The target is an M67 family peptidase from Bacteria.

Target sequence: MPDALWLSPAHLDAIIEHARIHKPLEACGILAGDGEGRVREVFLMDNAEHSPTLYMMDSREQFRVFDEIDREGLELVAIFHSHPHSPAVPSPRDCELAFYPDALYLIVSLMDEQPDCHAYRIVDNQVEEAEIVVTGEDELP

Starting binder sequence: MSREEIMEIVEFFVELIEALKKEAPHMTEEDKKEEIEEIKEISRRYREKTNDSFEKRLFALMFANLVRVLLRQ

Structure prediction before any mutation:
Amino acid sequence: MPDALWLSPAHLDAIIEHARIHKPLEACGILAGDGEGRVREVFLMDNAEHSPTLYMMDSREQFRVFDEIDREGLELVAIFHSHPHSPAVPSPRDCELAFYPDALYLIVSLMDEQPDCHAYRIVDNQVEEAEIVVTGEDELP
Amino acid sequence: MSREEIMEIVEFFVELIEALKKEAPHMTEEDKKEEIEEIKEISRRYREKTNDSFEKRLFALMFANLVRVLLRQ
């Protein structure tokens, strides 16, 4: 089981831009890919909560996105959200909301001018950091 | 389950979310904590019993949305 999240520079740029566009609100979305933790698609989603400290993805949109992931033969790799005003560390609330232990949780902090990204595995309120590996699309399967 | 059956459950969750948004302002913090723990346990039990990865992923996130409503208050 890979302990890393692999994504392209383009994937990461899209995620960061999505977070910047929504600041000061939390941004969110879903990363799909293979069973090796390699991201193939980024689903940028609206935050139905409209909040700087909490995100919610619309349930109908969740269904649509997971149906698309399934049709493409992909898997859920990660769920991402942004912290517009706090570090890229899971809050107690983030831990309570980590209902799918098989996914990684990618947090993008915009607290400082330079975006800070960290990935985590969260199981039963236990947090372990995963590596983020940014590679060119040619090196992804 | 079929996609049609799953869509019906999604619509039911949408109704639950809306109902919970109306109820949550009238709940005590203790009531909210108890409900959150109940939702977490239901989600865990479903995840352990279900072999379908699509259902696992979707329902986990829908249960999380119920908790999000309670955490807002």

All structures and binding effects described here were predicted by computation, not measured.

## Round 1: K56N and L71A

Compared with the starting design, K56N with L71A was computed to be negative for binding. On the binder's third helix, Leu71 had rested against target Arg93 and Leu97. Alanine kept the backbone hydrogen bond to Arg93, which needs no particular side chain, but lost the packing. Binder Lys56 had only grazed target Tyr100, and asparagine made no lasting contact, so losing the leucine seems the likelier cost.

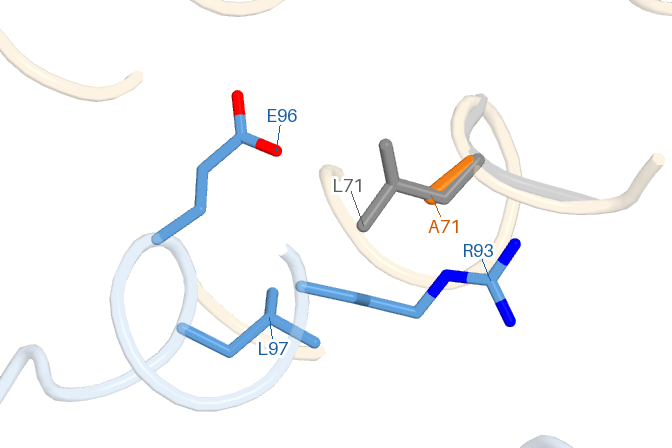
L71A beside target Arg93, Glu96 and Leu97, with the old side chain gray, the new one orange and target residues blue. Throughout, dashed lines are the polar contacts of just the one model drawn; the description keeps to bonds found in a majority of the models.

## Round 2: S43T and V67R

Predicted affinity with S43T and V67R was severely compromised. Ser43, on the binder's second helix, had touched target Phe99, a contact threonine did not hold. Binder Val67 had met both target Leu97 and Phe99, whereas arginine met only Phe99. A long, charged side chain probably suited this oily patch poorly, though either swap could have contributed.

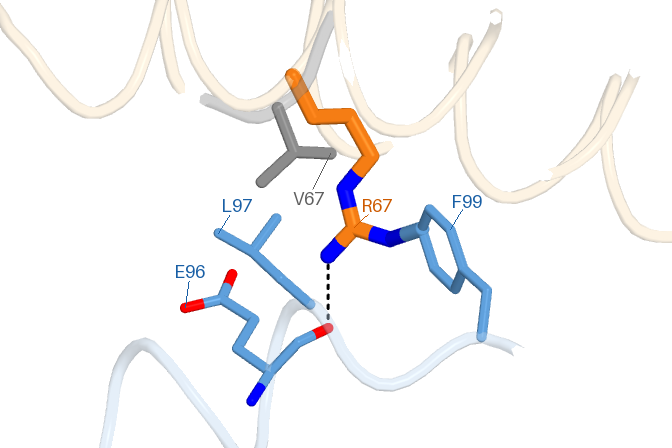
V67R with target Glu96, Leu97 and Phe99.

## Round 3: N65L and V67Y

The pair N65L and V67Y underperformed the running best by a wide predicted margin. Binder Asn65 had lain against target Met56 and hydrogen-bonded to Ser59 and the Met57 backbone. A leucine side chain cannot make those bonds, and tyrosine needs much more room than valine. The variant could not be placed reliably on the target, so these explanations remain inferences.

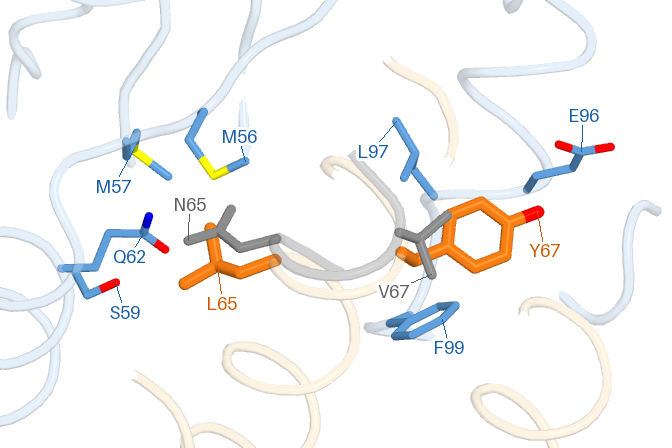
N65L and V67Y with target Met56, Met57, Ser59, Leu97 and Phe99.

## Round 4: K21R and A60S

With K21R and A60S built in, the binder was predicted to be a tighter partner. On its first helix, Lys21 had made no lasting contact, but arginine formed a salt bridge with target Glu49. Binder Ser60 sat against target Phe99 and Tyr100 as alanine had, and binder Lys56 settled against Tyr100. The bridge is a plausible source of the gain, although neither swap was tested alone. Both entered the running best.

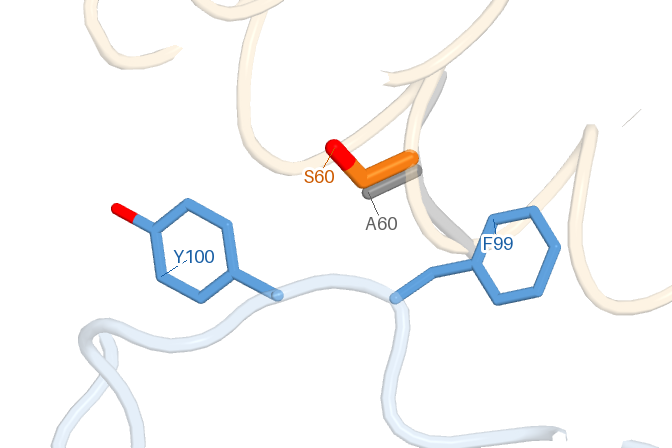
A60S with target Phe99 and Tyr100.

## Round 5: K56I and A64K

K56I with A64K was modelled as a probable large impairment. Binder position 56 lost its contact with target Tyr100. Binder Ala64 had lain against target Phe99, and lysine reached Leu97 as well, while contacts elsewhere were rearranged. Fitting a long, charged residue where a methyl group had been may have disturbed the surrounding fit.

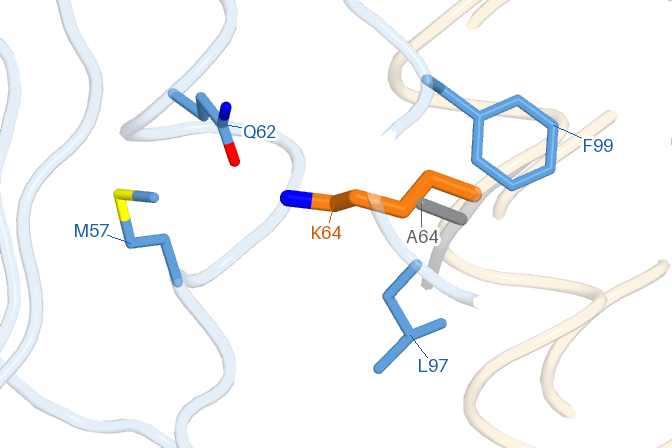
A64K with target Met57, Gln62, Leu97 and Phe99.

## Round 6: R72A

The complex bearing R72A was predicted to be about as tight as with the running best. Arg72, near the binder's end, had formed a salt bridge with target Glu49, while alanine only brushed Glu49 and Leu54. That bridge appeared dispensable, perhaps because binder Arg21 also paired with the same glutamate. The swap was not kept in this round.

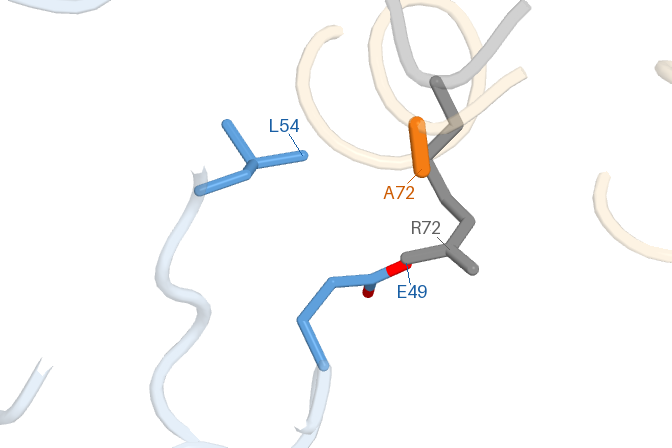
R72A with target Glu49 and Leu54.

## Round 7: R3V and A64Y

Against the running best, R3V with A64Y was computed to be strongly negative for binding. Binder Arg3 had leaned on target Phe63 and formed salt bridges with Asp67 and Asp70; valine kept none of this. Binder Tyr64 added target Tyr55 and Leu97 to its Phe99 contact, but binder Arg21 lost its bridge. Lost charge pairing and crowding could both have mattered.

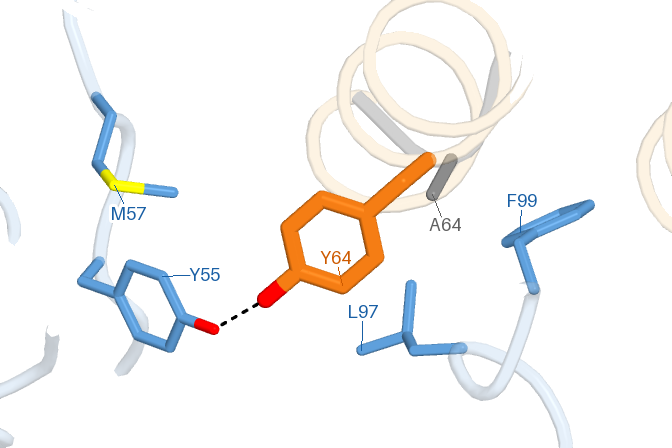
A64Y with target Tyr55, Met57, Leu97 and Phe99.

## Round 8: R21M and L71W

Expected affinity with R21M and L71W was compromised. Uncharged Met21 in the binder gave up the bridge to target Glu49 and barely reached Met56. Binder Trp71 kept its hold on target Arg93 but exchanged Leu97 for Glu96, a less natural partner for a hydrophobic ring. Either loss might explain the result.

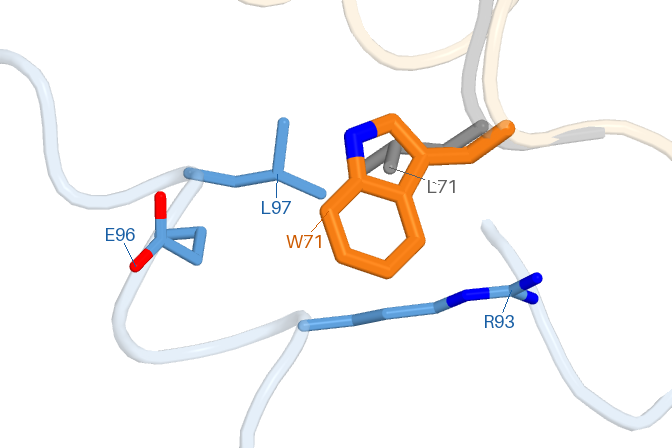
L71W with target Arg93, Glu96 and Leu97.

## Round 9: R3A

R3A alone fell far short of the running best in the predictions. Alanine lost the salt bridges to target Asp67 and Asp70 and the packing against Phe63, and some contacts elsewhere also slipped. This single swap isolated the importance of binder Arg3. Compare round 6: two salt-bridging arginines can have very different worth.

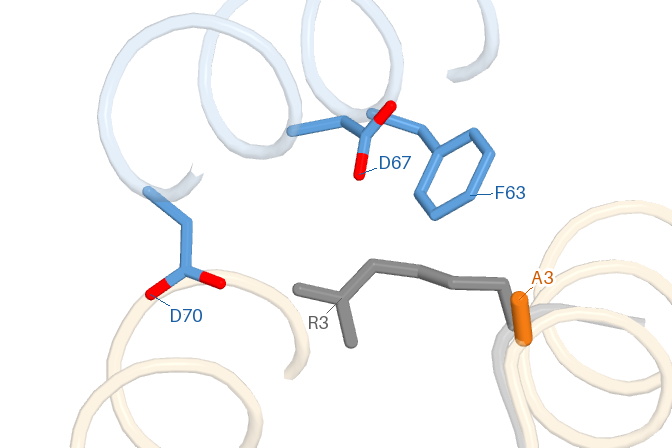
R3A with target Phe63, Asp67 and Asp70.

## Round 10: V10F

Given V10F, the binder was expected to be a looser partner. On the first helix, phenylalanine touched target Ser59, Arg60 and Phe63, just as valine had. However, binder Arg3 came off target Phe63 and binder Ile17 off target Met56. The larger ring may have displaced the helix, at a cost that new third-helix bonds did not repay.

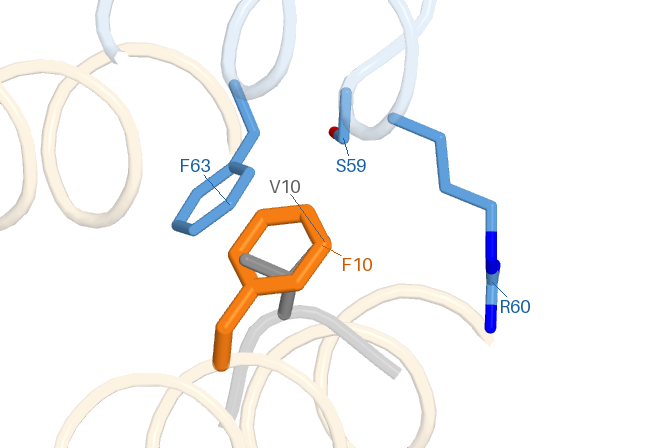
V10F with target Ser59, Arg60 and Phe63.

## Round 11: L71F

L71F was modelled as a probable wash and was not kept. Phenylalanine lost the backbone hydrogen bond to target Arg93 but packed more broadly, against Leu54, Arg93, Glu96 and Leu97. Unlike alanine and tryptophan, it preserved the Leu97 contact, which may be why it was tolerated.

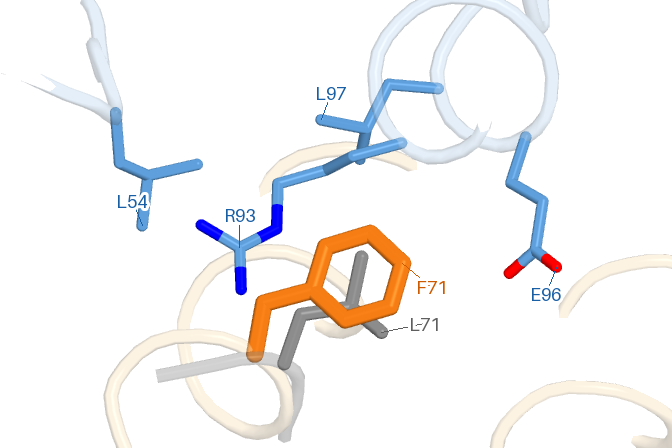
L71F with target Leu54, Arg93, Glu96 and Leu97.

## Round 12: R57E

The complex bearing R57E was predicted to be tighter than with the running best. On the third helix, glutamate retained arginine's packing against target Phe66, Leu76 and Tyr100 and added a hydrogen bond to the Leu76 backbone. Binder Arg47 also gained contact with target Tyr100. These gains apparently outweighed placing a negative charge near target Glu75. The swap was carried forward.

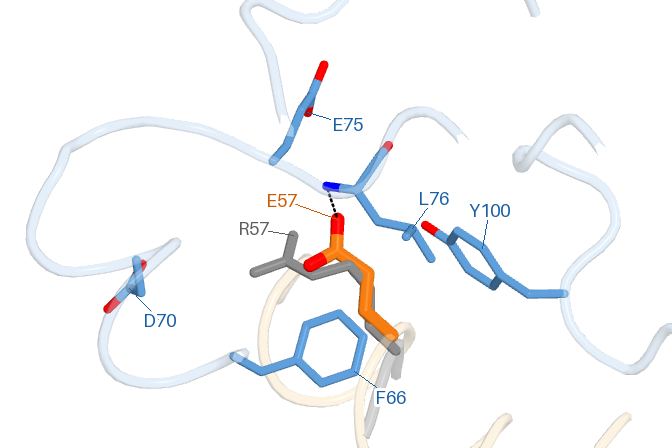
R57E with target Phe66, Asp70, Glu75, Leu76 and Tyr100.

## Round 13: L58F and V69N

Relative to the running best, L58F with V69N was computed to be strongly negative for binding. Binder Phe58 met target Gln62, Phe63 and Phe66, as leucine had. Binder position 69 went from no lasting contact to skimming target Met56. The contacts do not explain so large a decline.

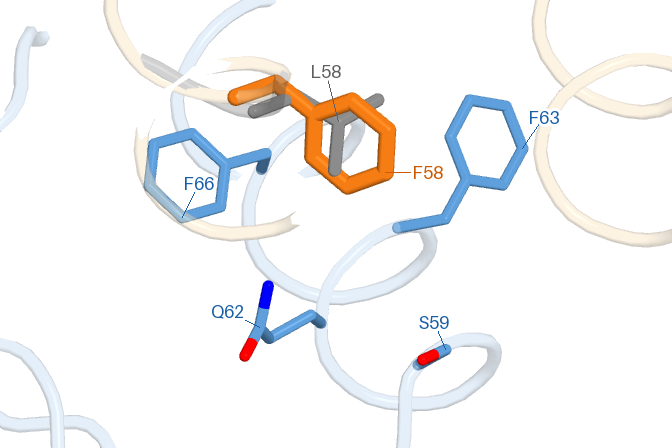
L58F with target Ser59, Gln62, Phe63 and Phe66.

## Round 14: N65R and V67L

Predicted affinity with N65R and V67L was badly compromised, and no trustworthy bound arrangement emerged. In the running best, binder Asn65 hydrogen-bonded to target Ser59, Gln62 and the Met57 backbone. Arginine is polar too, but was perhaps too long to reproduce that geometry. Extra bulk from binder Leu67 near target Leu97 and Phe99 could also have contributed.

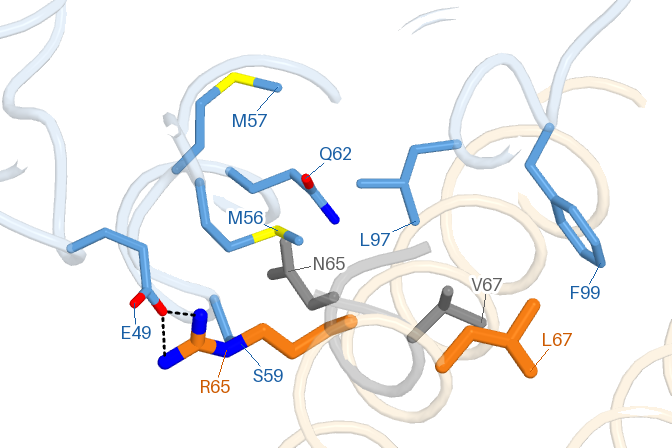
N65R and V67L with target Met56, Met57, Ser59, Gln62, Leu97 and Phe99.

## Round 15: V67K and L71E

The pair V67K and L71E greatly underperformed the running best in the modelling, leaving the binder's position uncertain. Both original side chains had covered target Leu97. Charged groups are costly to remove from water, so they were presumably poor replacements against this hydrophobic surface.

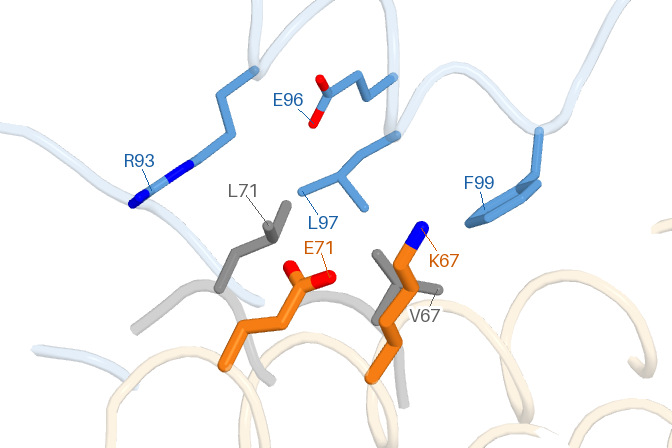
V67K and L71E with target Arg93, Glu96, Leu97 and Phe99.

## Round 16: I17L and L61F

With I17L and L61F, the binder was predicted to be a much looser partner. Its residue 17 still touched target Met56. Binder Leu61 had met target Phe66 and Ile79, and phenylalanine added Ile30, Met57, Gln62 and Tyr100. Meanwhile, binder Arg47 lost its hydrogen bond to the target's Phe99 backbone and its Tyr100 packing. The ring may have won contacts by distorting the fit nearby.

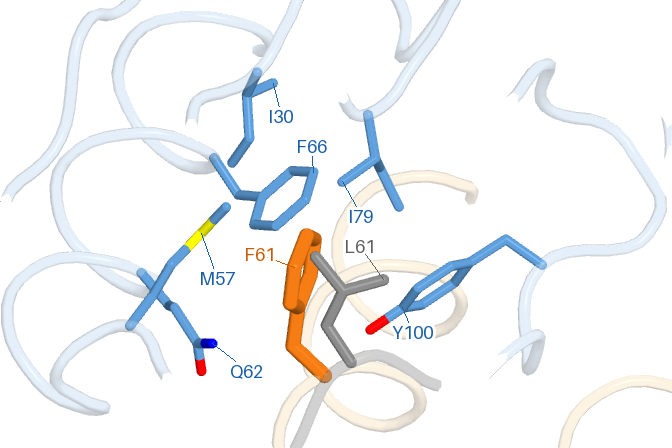
L61F with target Ile30, Met57, Gln62, Phe66, Ile79 and Tyr100.

## Round 17: R47Y and K56I

R47Y with K56I was modelled as a probable impairment. On the binder's second helix, Tyr47 kept the hydrogen bond to the target's Phe99 backbone but lost arginine's packing along Tyr100 and Pro101. Binder Ile56 still touched target Tyr100, as lysine had. The rigid ring perhaps followed this loop less well, though its effect was not isolated.

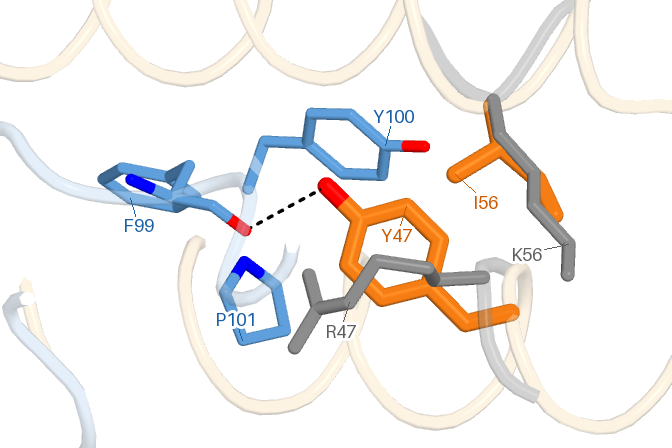
R47Y and K56I with target Phe99, Tyr100 and Pro101.

## Round 18: I17E and R72A

The complex bearing I17E and R72A was predicted to be tighter than with the running best. Binder Glu17 retained isoleucine's contact with target Met56 and added a hydrogen bond to Ser59. Binder Ala72 gave up the bridge to target Glu49 and barely reached Leu54. Since R72A alone had been neutral in an earlier design, I17E was the likelier contributor. Both swaps were kept.

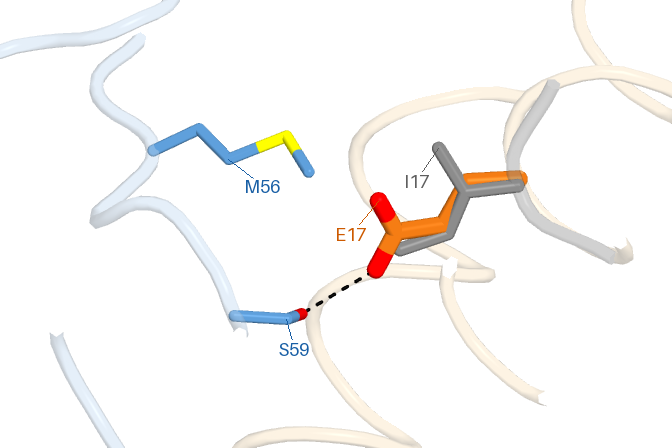
I17E with target Met56 and Ser59.

## What this target wants

The best design combined I17E, K21R, R57E, A60S and R72A. It was predicted to bind far better than the starting design, with a confidently modelled interface.

Final binder sequence: MSREEIMEIVEFFVELEEALRKEAPHMTEEDKKEEIEEIKEISRRYREKTNDSFEKELFSLMFANLVRVLLAQ

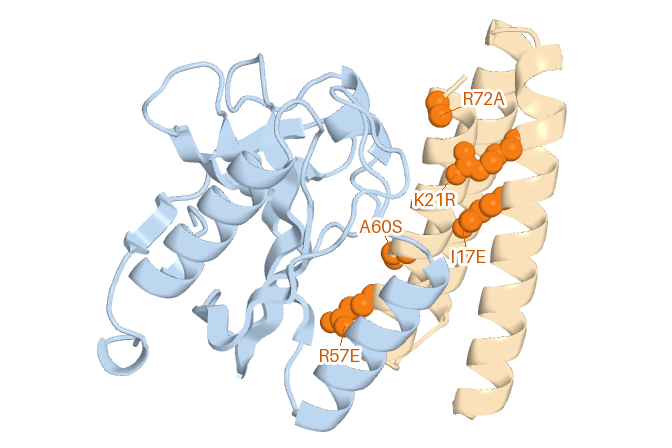
The whole final complex, with the target pale blue, the binder pale orange and side chains that differ from the start as orange spheres.

On the binder's first helix, the predictions favored Arg3 facing target Asp67 and Asp70, and a compact Val10 against target Phe63. On the third, they favored Glu57, which combined packing with a hydrogen bond to the target's Leu76 backbone. Single swaps supported each of these choices.

Paired swaps gave less direct support to binder Glu17 and Asn65 as hydrogen-bond partners for target Ser59, binder Arg21 opposite target Glu49, and binder Arg47 along the target's Phe99 loop. They also pointed to small binder residues at 60 and 64 and moderately sized hydrophobic ones at 58, 61 and 67. Position 71 tolerated leucine or phenylalanine against target Leu97, and position 72 did not need arginine.

Overall, the predictions favored leaving binder Arg3 and Asn65 intact, avoiding charge at 64, 67 and 71, and avoiding larger rings at 10, 58, 61 and 64, even where a ring touched more of the target.